Fitting a helical minibinder to Cu-Zn superoxide dismutase

How can a small protein grip a surface where nonpolar side chains lie among charges and exposed backbone groups? Covering nonpolar surface is favorable, but polar groups that lose their water need new partners. Strands and loops form such a site on our target, Cu-Zn superoxide dismutase from Hyphomicrobiales. All structures and binding effects here are computed, and none is measured.

Target: MKRRALHIVSGCCFGIGLSASAYAADVSVDINKITPDGVGGKIGTVVISEKSGGGLQFKVDLTGVTPGEHGFHVHATGDCAAQTKDGKLQAGLAAGPHYDPTSSKSHKGPTGQGHKGDLPFLTATDKGVNVVVSAPHLTLADVSGRALMVHEGGDNYTDHPENGGGKGRIACGVVPKS

Starting binder: SERERARLAREIEFLIELLQVIQQLMQEVMDGDGGLSPRERRRAMRALDEIRVEVREELEEVRAEAAAAQ

In silico complex, binder last:
């Protein structure tokens, strides 16, 4: 009597599959520390999702970021490498300038002024960055294959790199192409 | 003194927490909470940003004071 192993195949897998369908709306971006020496270690993630009614939501979870405010931007080129400019290596310069498909003037204000790639600032505590921010005018197509950039805090407002200078770029990740 | 440094550290923590609250409020305004018109939203965002700048400036001042008190 050898045949007591009844293989009951699962009807339950379909329920789990439906729960996993939410993954199709999210894009996970690895964020690495960057310096003039290049791309360093991973410090966390940004999960990008589409908002009901339009726009994107960014769930940001990072460690090792100095407490305070940090600039957060979409850069035109999906390349976090350092580059030389004026004889100096600069962190994240390969990412180019802020994403600006409409040639808007650099203007502060989250109400649709300035570059399309200008995201809400991030606030870091001694526990890192753990925030959710939204960009009501962005689509996944806008960010696909581009770079997410975290800037040096505090006095980064004097750092308006019209030519995409690396000063103040401290973390970067490439958004996967969709 | 140690007591002064502890007070300044606590003030820094409070100011950072206040920046987080301001960020959350700006996010809620941007998300269209409460049915604000576009003009009302822009006005609210400007007011919140002005407060945010003042809080950040205070944070920088307190940090400078804490560094001097080491």
């Amino acid at each position: 009597m050898k045949r007591r192993a009844l293989h009951i195949v699962s009807g339950c897998c379909f329920g789990i599959g439906l729960s996993a369908s939410a993954y199709a709306a999210d894009v996970s971006v690895d964020i690495n520390k960057i310096t003039p020496d290049g791309v360093g270690g991973k410090i966390g993630t940004v999960v990008i999702s589409e908002k009901s009614g339009g726009g994107l939501q960014f769930k940001v979870d990072l460690t090792g970021v100095t407490p305070g405010e940090h600039g957060f931007h979409v850069h035109a080129t999906g390349d976090c490498a350092a580059q030389t400019k004026d004889g100096k290596l600069q962190a994240g310069l390969a990412a180019g300038p802020h994403y600006d498909p409409t040639s808007s003037k650099s203007h502060k204000g989250p109400t649709g002024q300035g570059h399309k790639g200008d995201l809400p600032f991030l606030t870091a505590t001694d526990k890192g960055v753990n925030v959710v921010v939204s960009a009501p005018h962005l689509t996944l197509a806008d960010v696909s294959g581009r770079a997410l950039m975290v800037h040096e805090g505090g006095d980064n407002y004097t750092d308006h790199p019209e030519n995409g200078g690396g000063k103040g770029r401290i973390a970067c990740g490439v958004v996967p192409k969709s | 003194s140690e007591r002064e440094r502890a007070r300044l550290a606590r003030e820094i923590e409070f100011l950072i927490e206040l920046l987080q609250v301001i960020q959350q409020l700006m996010q809620e305004v941007m998300d269209g909470d409460g049915g604000l018109s576009p003009r009302e939203r822009r006005r609210a965002m400007r007011a919140l940003d002005e407060i945010r700048v003042e809080v950040r400036e205070e944070l920088e001042e307190v940090r400078a004071e804490a560094a001097a008190a080491q």

The binder presents two helices to the target. Every mutation is in the binder, and each variant is compared with the parent sequence, the best design up to that point.

1. Problem: Would you expect leucine 19 to glutamine, glutamine 23 to isoleucine and arginine 63 to tryptophan to help this binder engage the target? Solution: No, together they should hinder engagement. In the parent, Leu19 rests against target Glu69, Gln23 hydrogen-bonds to target Phe121 and Thr123, and Arg63 bonds to the backbone of target Pro67. The variant has no reliable placement. Isoleucine cannot supply Gln23's side-chain hydrogen bonds, but any of the mutations could be responsible.

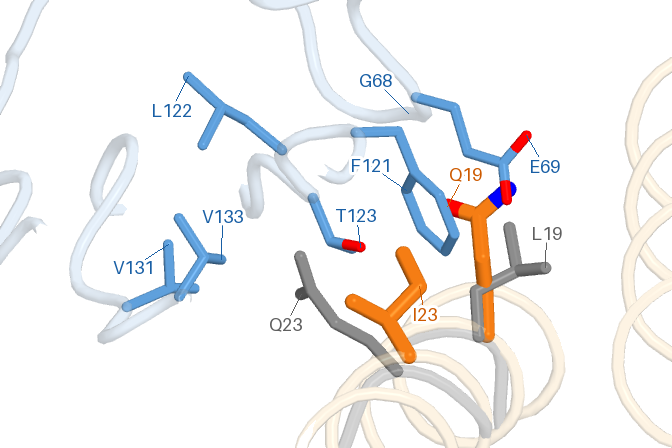
Glutamine 23 to isoleucine and leucine 19 to glutamine, overlaid on the parent pose near target Glu69, Phe121 and Thr123, with old side chains gray, new ones orange and target residues blue. Throughout, dashed lines are the polar contacts of just the one model drawn; the text goes by what most predictions agree on, which may be fewer bonds.

2. Problem: What happens to binding with arginine 52 to leucine, arginine 56 to valine and arginine 63 to isoleucine? Solution: It likely goes down. Arg52 and Arg56, on the second helix, both form salt bridges with target Glu69. The variant's position becomes uncertain, plausibly because hydrocarbon side chains leave that carboxylate unpaired, though Arg63's hydrogen bond is also removed.

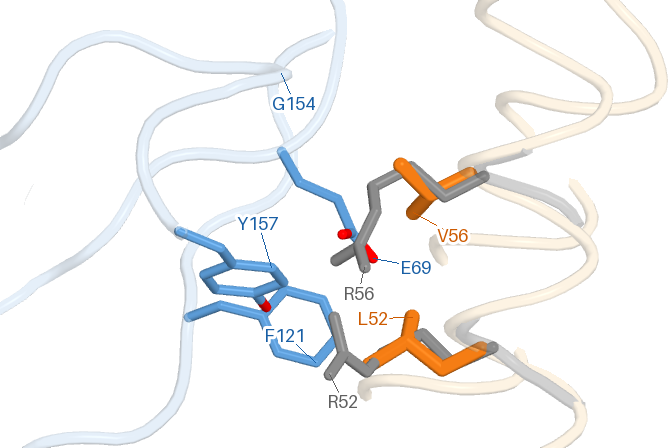
Arginine 52 to leucine and arginine 56 to valine, overlaid on the parent pose near target Glu69 and Phe121.

3. Problem: Describe the predicted binding consequence of isoleucine 16 to phenylalanine. Solution: Decline. Ile16, on the first helix, nestles against target Pro67 and Thr125. With phenylalanine, no convincing complex emerges, suggesting that a rigid ring fits poorly here.

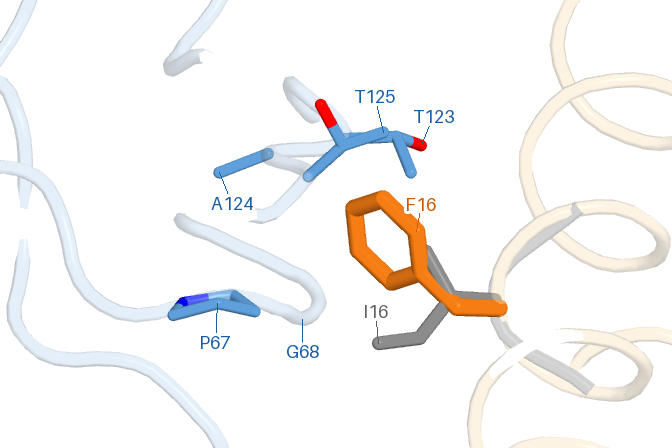
Isoleucine 16 to phenylalanine, overlaid on the parent pose near target Pro67 and Thr125.

4. Problem: Should arginine 56 to lysine help engagement? Solution: No, it is expected to hinder it. Lysine keeps the charge that pairs with target Glu69, yet the binder loses its well-defined placement. Arginine's longer reach and multiple hydrogen-bond donors may matter.

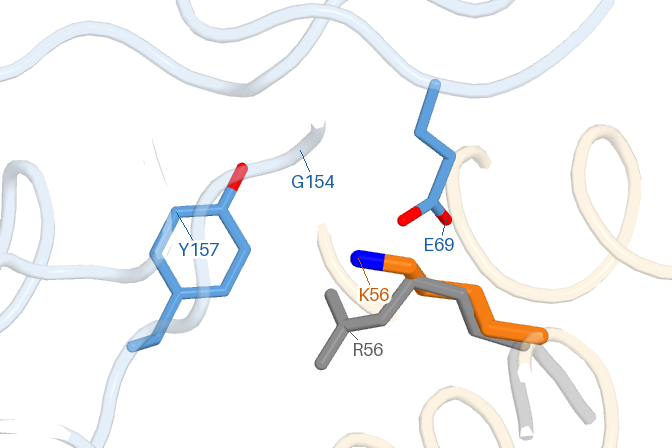
Arginine 56 to lysine beside target Glu69, Gly154 and Tyr157.

5. Problem: What happens to binding with methionine 30 to valine, arginine 52 to phenylalanine and arginine 63 to leucine? Solution: It likely drops. Met30 covers target Pro110, Pro120 and Pro136, which valine may be too short to do. Both arginines' polar interactions are also forfeited, and without a dependable structure these costs cannot be separated.

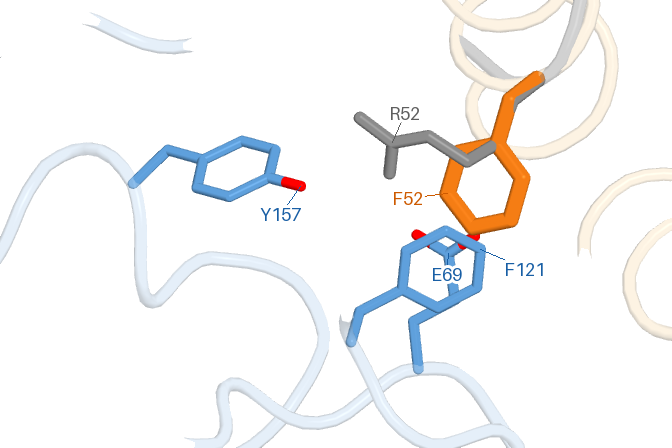
Arginine 52 to phenylalanine, overlaid on the parent pose near target Glu69 and Phe121.

6. Problem: What is predicted for methionine 26 to valine, methionine 45 to threonine and arginine 52 to methionine? Solution: Decline. Met26 only grazes target Phe121, and Met45 has no lasting contact. The variant cannot be placed reliably, and losing Arg52's salt bridge to target Glu69 is the leading suspect, though untested alone.

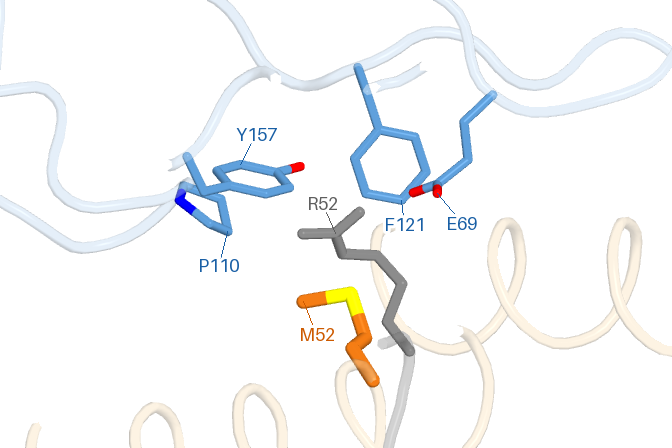
Arginine 52 to methionine near target Glu69, Phe121 and Tyr157.

7. Problem: Would you expect glutamine 20 to leucine to help engagement? Solution: Yes, it should help. Gln20 touches target Thr123 without hydrogen-bonding to it, whereas Leu20 reaches both Thr123 and Thr125. Threonines carry methyl groups, so leucine probably adds nonpolar burial at little cost. This variant becomes the parent.

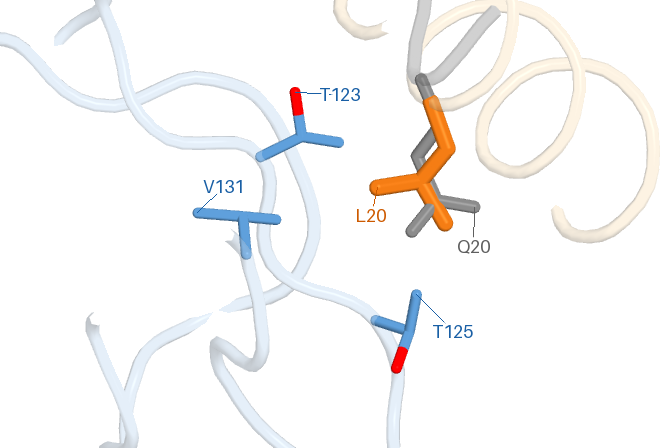
Glutamine 20 to leucine beside target Thr123 and Thr125.

8. Problem: What happens to binding with methionine 30 to isoleucine, arginine 52 to lysine and glutamate 54 to lysine? Solution: It likely goes up. Ile30 keeps target Pro110 and Pro136, trading Thr111 for Ser134. Lys52 preserves the salt bridge to target Glu69, the packing against Phe121 and a hydrogen bond to Asp155's backbone. Binder position 54 makes no steady contact, while Gln23 gains target Val131. No mutation earns individual credit, and all three carry forward.

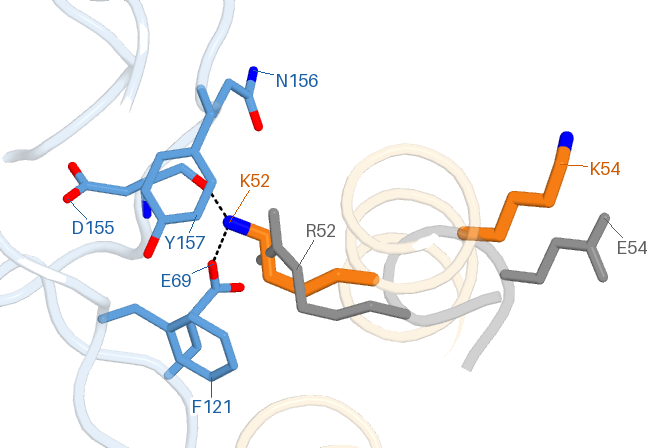
Arginine 52 to lysine and glutamate 54 to lysine, with target Glu69, Phe121 and Asp155.

9. Problem: Sum up the predicted effect of isoleucine 16 to valine, glutamine 27 to histidine and methionine 45 to isoleucine. Solution: Decline, and a large one. Gln27 lies against target Val133 and hydrogen-bonds to Ser134, but His27 touches only Val132. Val16 loses target Gly68, and Ile45 loses faint contacts with target Pro110 and Thr111. These losses may add up.

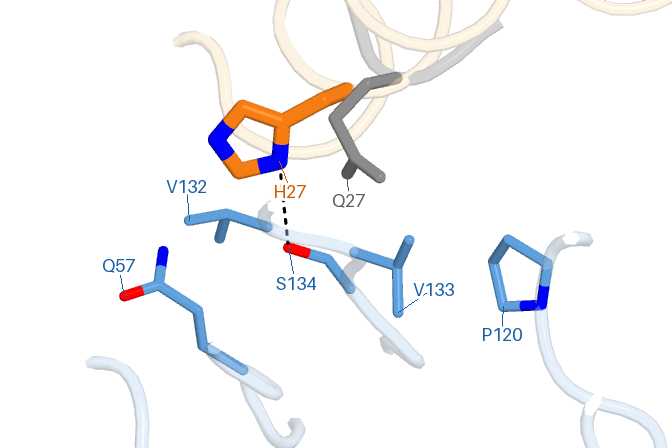
Glutamine 27 to histidine near target Val132, Val133 and Ser134.

10. Problem: Should leucine 59 to lysine help engagement? Solution: No, it is expected to hinder it severely. Leu59 merely brushes target Gly68, so the contacts do not explain why the variant lacks a credible pose. Leucine may instead support packing between the binder's helices.

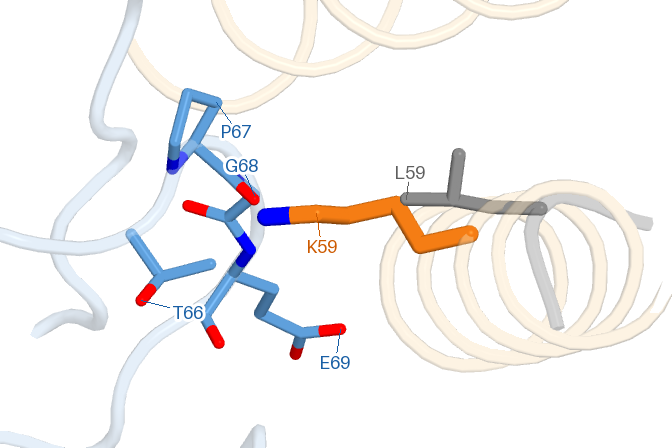
Leucine 59 to lysine, overlaid on the parent pose near target Pro67, Gly68 and Glu69.

11. Problem: What happens to binding with glutamine 27 to leucine? Solution: It likely rises. Leu27 gives up the hydrogen bonds to target Ser134 but packs against Pro120 as well as Val133. Binder Gln23 shifts its backbone hydrogen bond from target Phe121 to Thr123. Covering the nonpolar patch apparently outweighs the lost bonds, and Leu27 joins the parent.

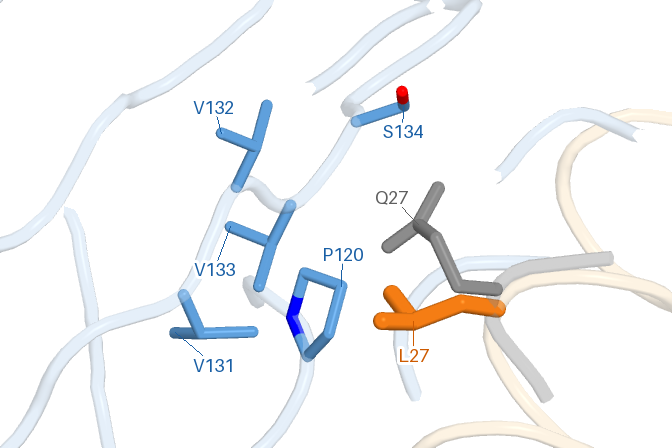
Glutamine 27 to leucine near target Pro120, Val133 and Ser134.

12. Problem: Describe the predicted consequence of isoleucine 16 to phenylalanine, methionine 26 to leucine and lysine 52 to isoleucine. Solution: Decline, a steep one. In the parent, Ile16 meets target Pro67, Met26 lies against target Phe121 and Tyr157, and Lys52 pairs with target Glu69. No trustworthy pose remains. Phe16 is already unfavorable alone and Ile52 removes a charge, so Leu26 cannot be judged.

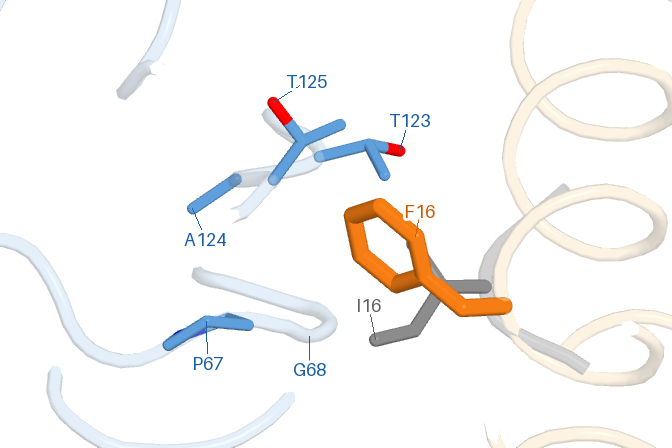
Isoleucine 16 to phenylalanine, overlaid on the parent pose near target Pro67 and Thr125.

13. Problem: Would you expect methionine 45 to phenylalanine to help engagement? Solution: No, predicted engagement seems unaffected. The ring adds target Thr111 and Tyr157 to the existing Pro110 contact, while binder Ile22 loses target Phe121. Wider contact brings no clear benefit, so Met45 stays.

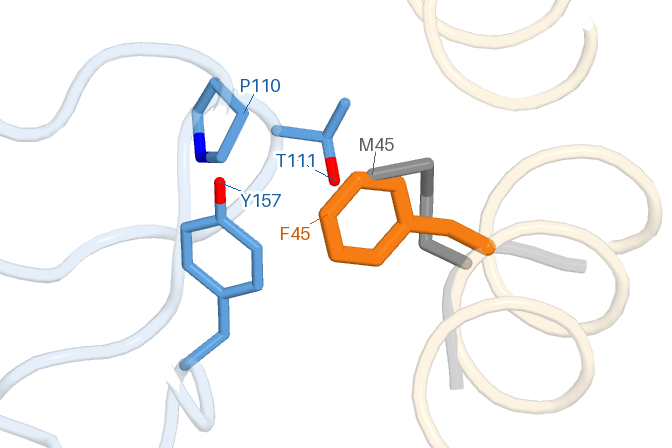
Methionine 45 to phenylalanine beside target Pro110, Thr111 and Tyr157.

14. Problem: What happens to binding with leucine 19 to isoleucine? Solution: It likely goes down. The side chain moves from target Gly68 and Glu69 to Phe121 and Thr123, and binder Gln23's backbone hydrogen bond reverts from Thr123 to Phe121. Branching nearer the helix backbone may disturb the fit.

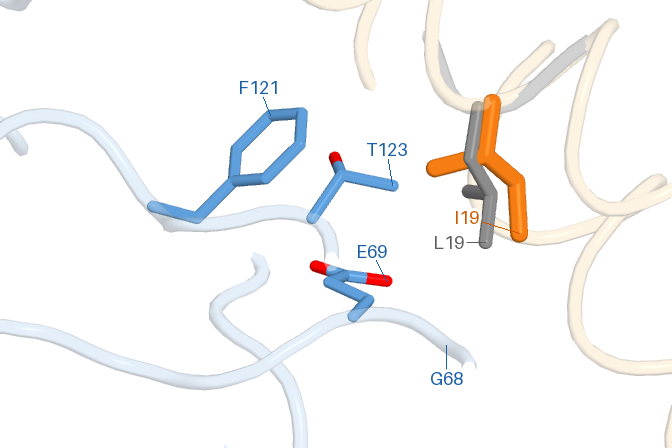
Leucine 19 to isoleucine among target Gly68, Glu69, Phe121 and Thr123.

15. Problem: What is predicted for leucine 18 to glutamine, aspartate 49 to asparagine and valine 53 to isoleucine? Solution: Improvement. Asn49 keeps target Tyr157 and adds a hydrogen bond to Asn156's backbone, perhaps because an amide can donate where a carboxylate cannot. The longer Ile53 newly reaches target Asn156, while binder position 18 stays off the interface. Their contributions are not separated, and all enter the parent.

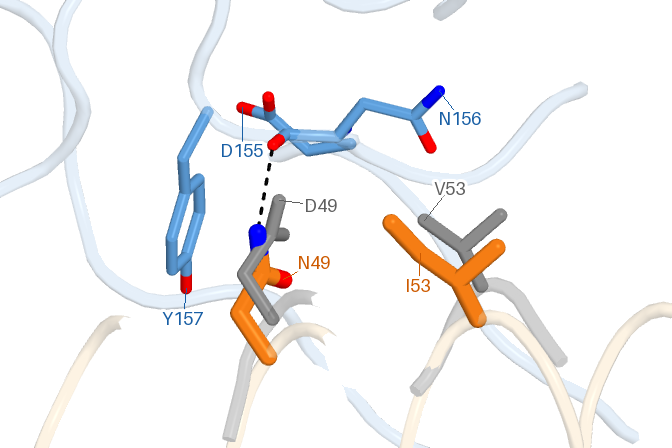
Aspartate 49 to asparagine and valine 53 to isoleucine beside target Asn156 and Tyr157.

16. Problem: Should aspartate 31 to asparagine, arginine 42 to glutamate and isoleucine 51 to threonine help engagement? Solution: No, little change is expected. Asn31 replaces the salt bridge to target Lys51 with a hydrogen bond and keeps the bond to target Ser134. The other positions make no sustained target contact. The parent stands.

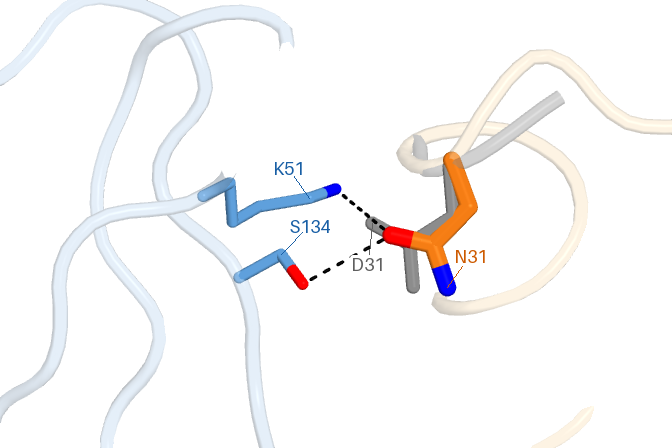
Aspartate 31 to asparagine beside target Lys51 and Ser134.

17. Problem: What happens to binding with alanine 6 to arginine, glutamate 13 to aspartate and aspartate 31 to asparagine? Solution: It likely stays put. Binder positions 6 and 13 lack steady contacts, and Asn31 again bonds to target Lys51 and Ser134, suggesting that a neutral polar partner suffices. The parent is retained.

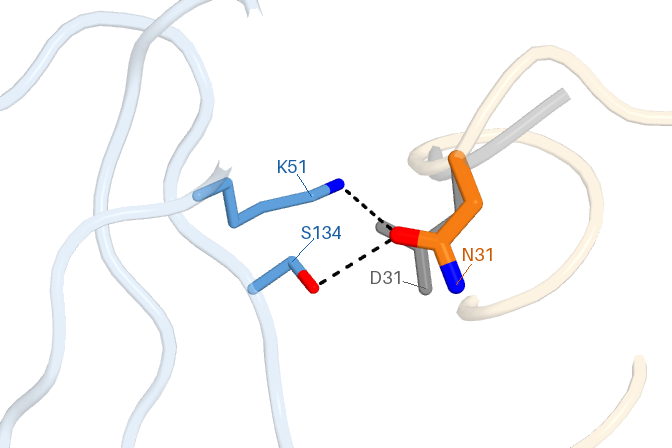
Aspartate 31 to asparagine with target Lys51 and Ser134.

The best design is variant 15, which carries Gln18, Leu20, Leu27, Ile30, Asn49, Lys52, Ile53 and Lys54. It is predicted to bind far better than the starting binder, with a confidently modelled interface.

Final binder: SERERARLAREIEFLIEQLLVIQQLMLEVIDGDGGLSPRERRRAMRALNEIKIKVREELEEVRAEAAAAQ

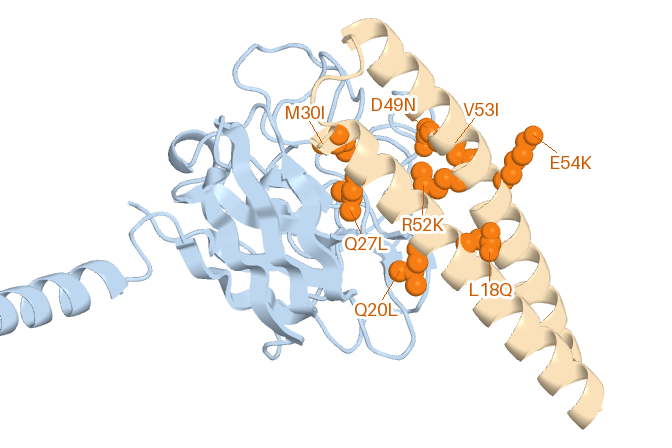
The final complex, with the target pale blue, the binder pale orange and side chains that differ from the start as orange spheres.

What does this target want? On the binder's first helix, the predictions favor aliphatic side chains of the right shape: Ile16 at target Pro67, Leu19 at Gly68, Leu20 across Thr123 and Thr125, Leu27 on Pro120 and Val133, and Ile30 among the prolines. Polar groups complete this face, with binder Gln23 bonding to target Thr123 and either aspartate or asparagine at binder position 31 meeting target Lys51.

On the second helix, they favor positive charges facing target Glu69, with lysine or arginine at 52 and arginine at 56. The best design also sets Asn49 and Ile53 against target Asn156 and keeps Arg63 at the Pro67 backbone. The predictions argue against phenylalanine at binder position 16, isoleucine at 19 and lysine at 56 or 59. Nonpolar replacements at 23, 52, 56 or 63 also fare poorly, although each is tested only alongside other mutations.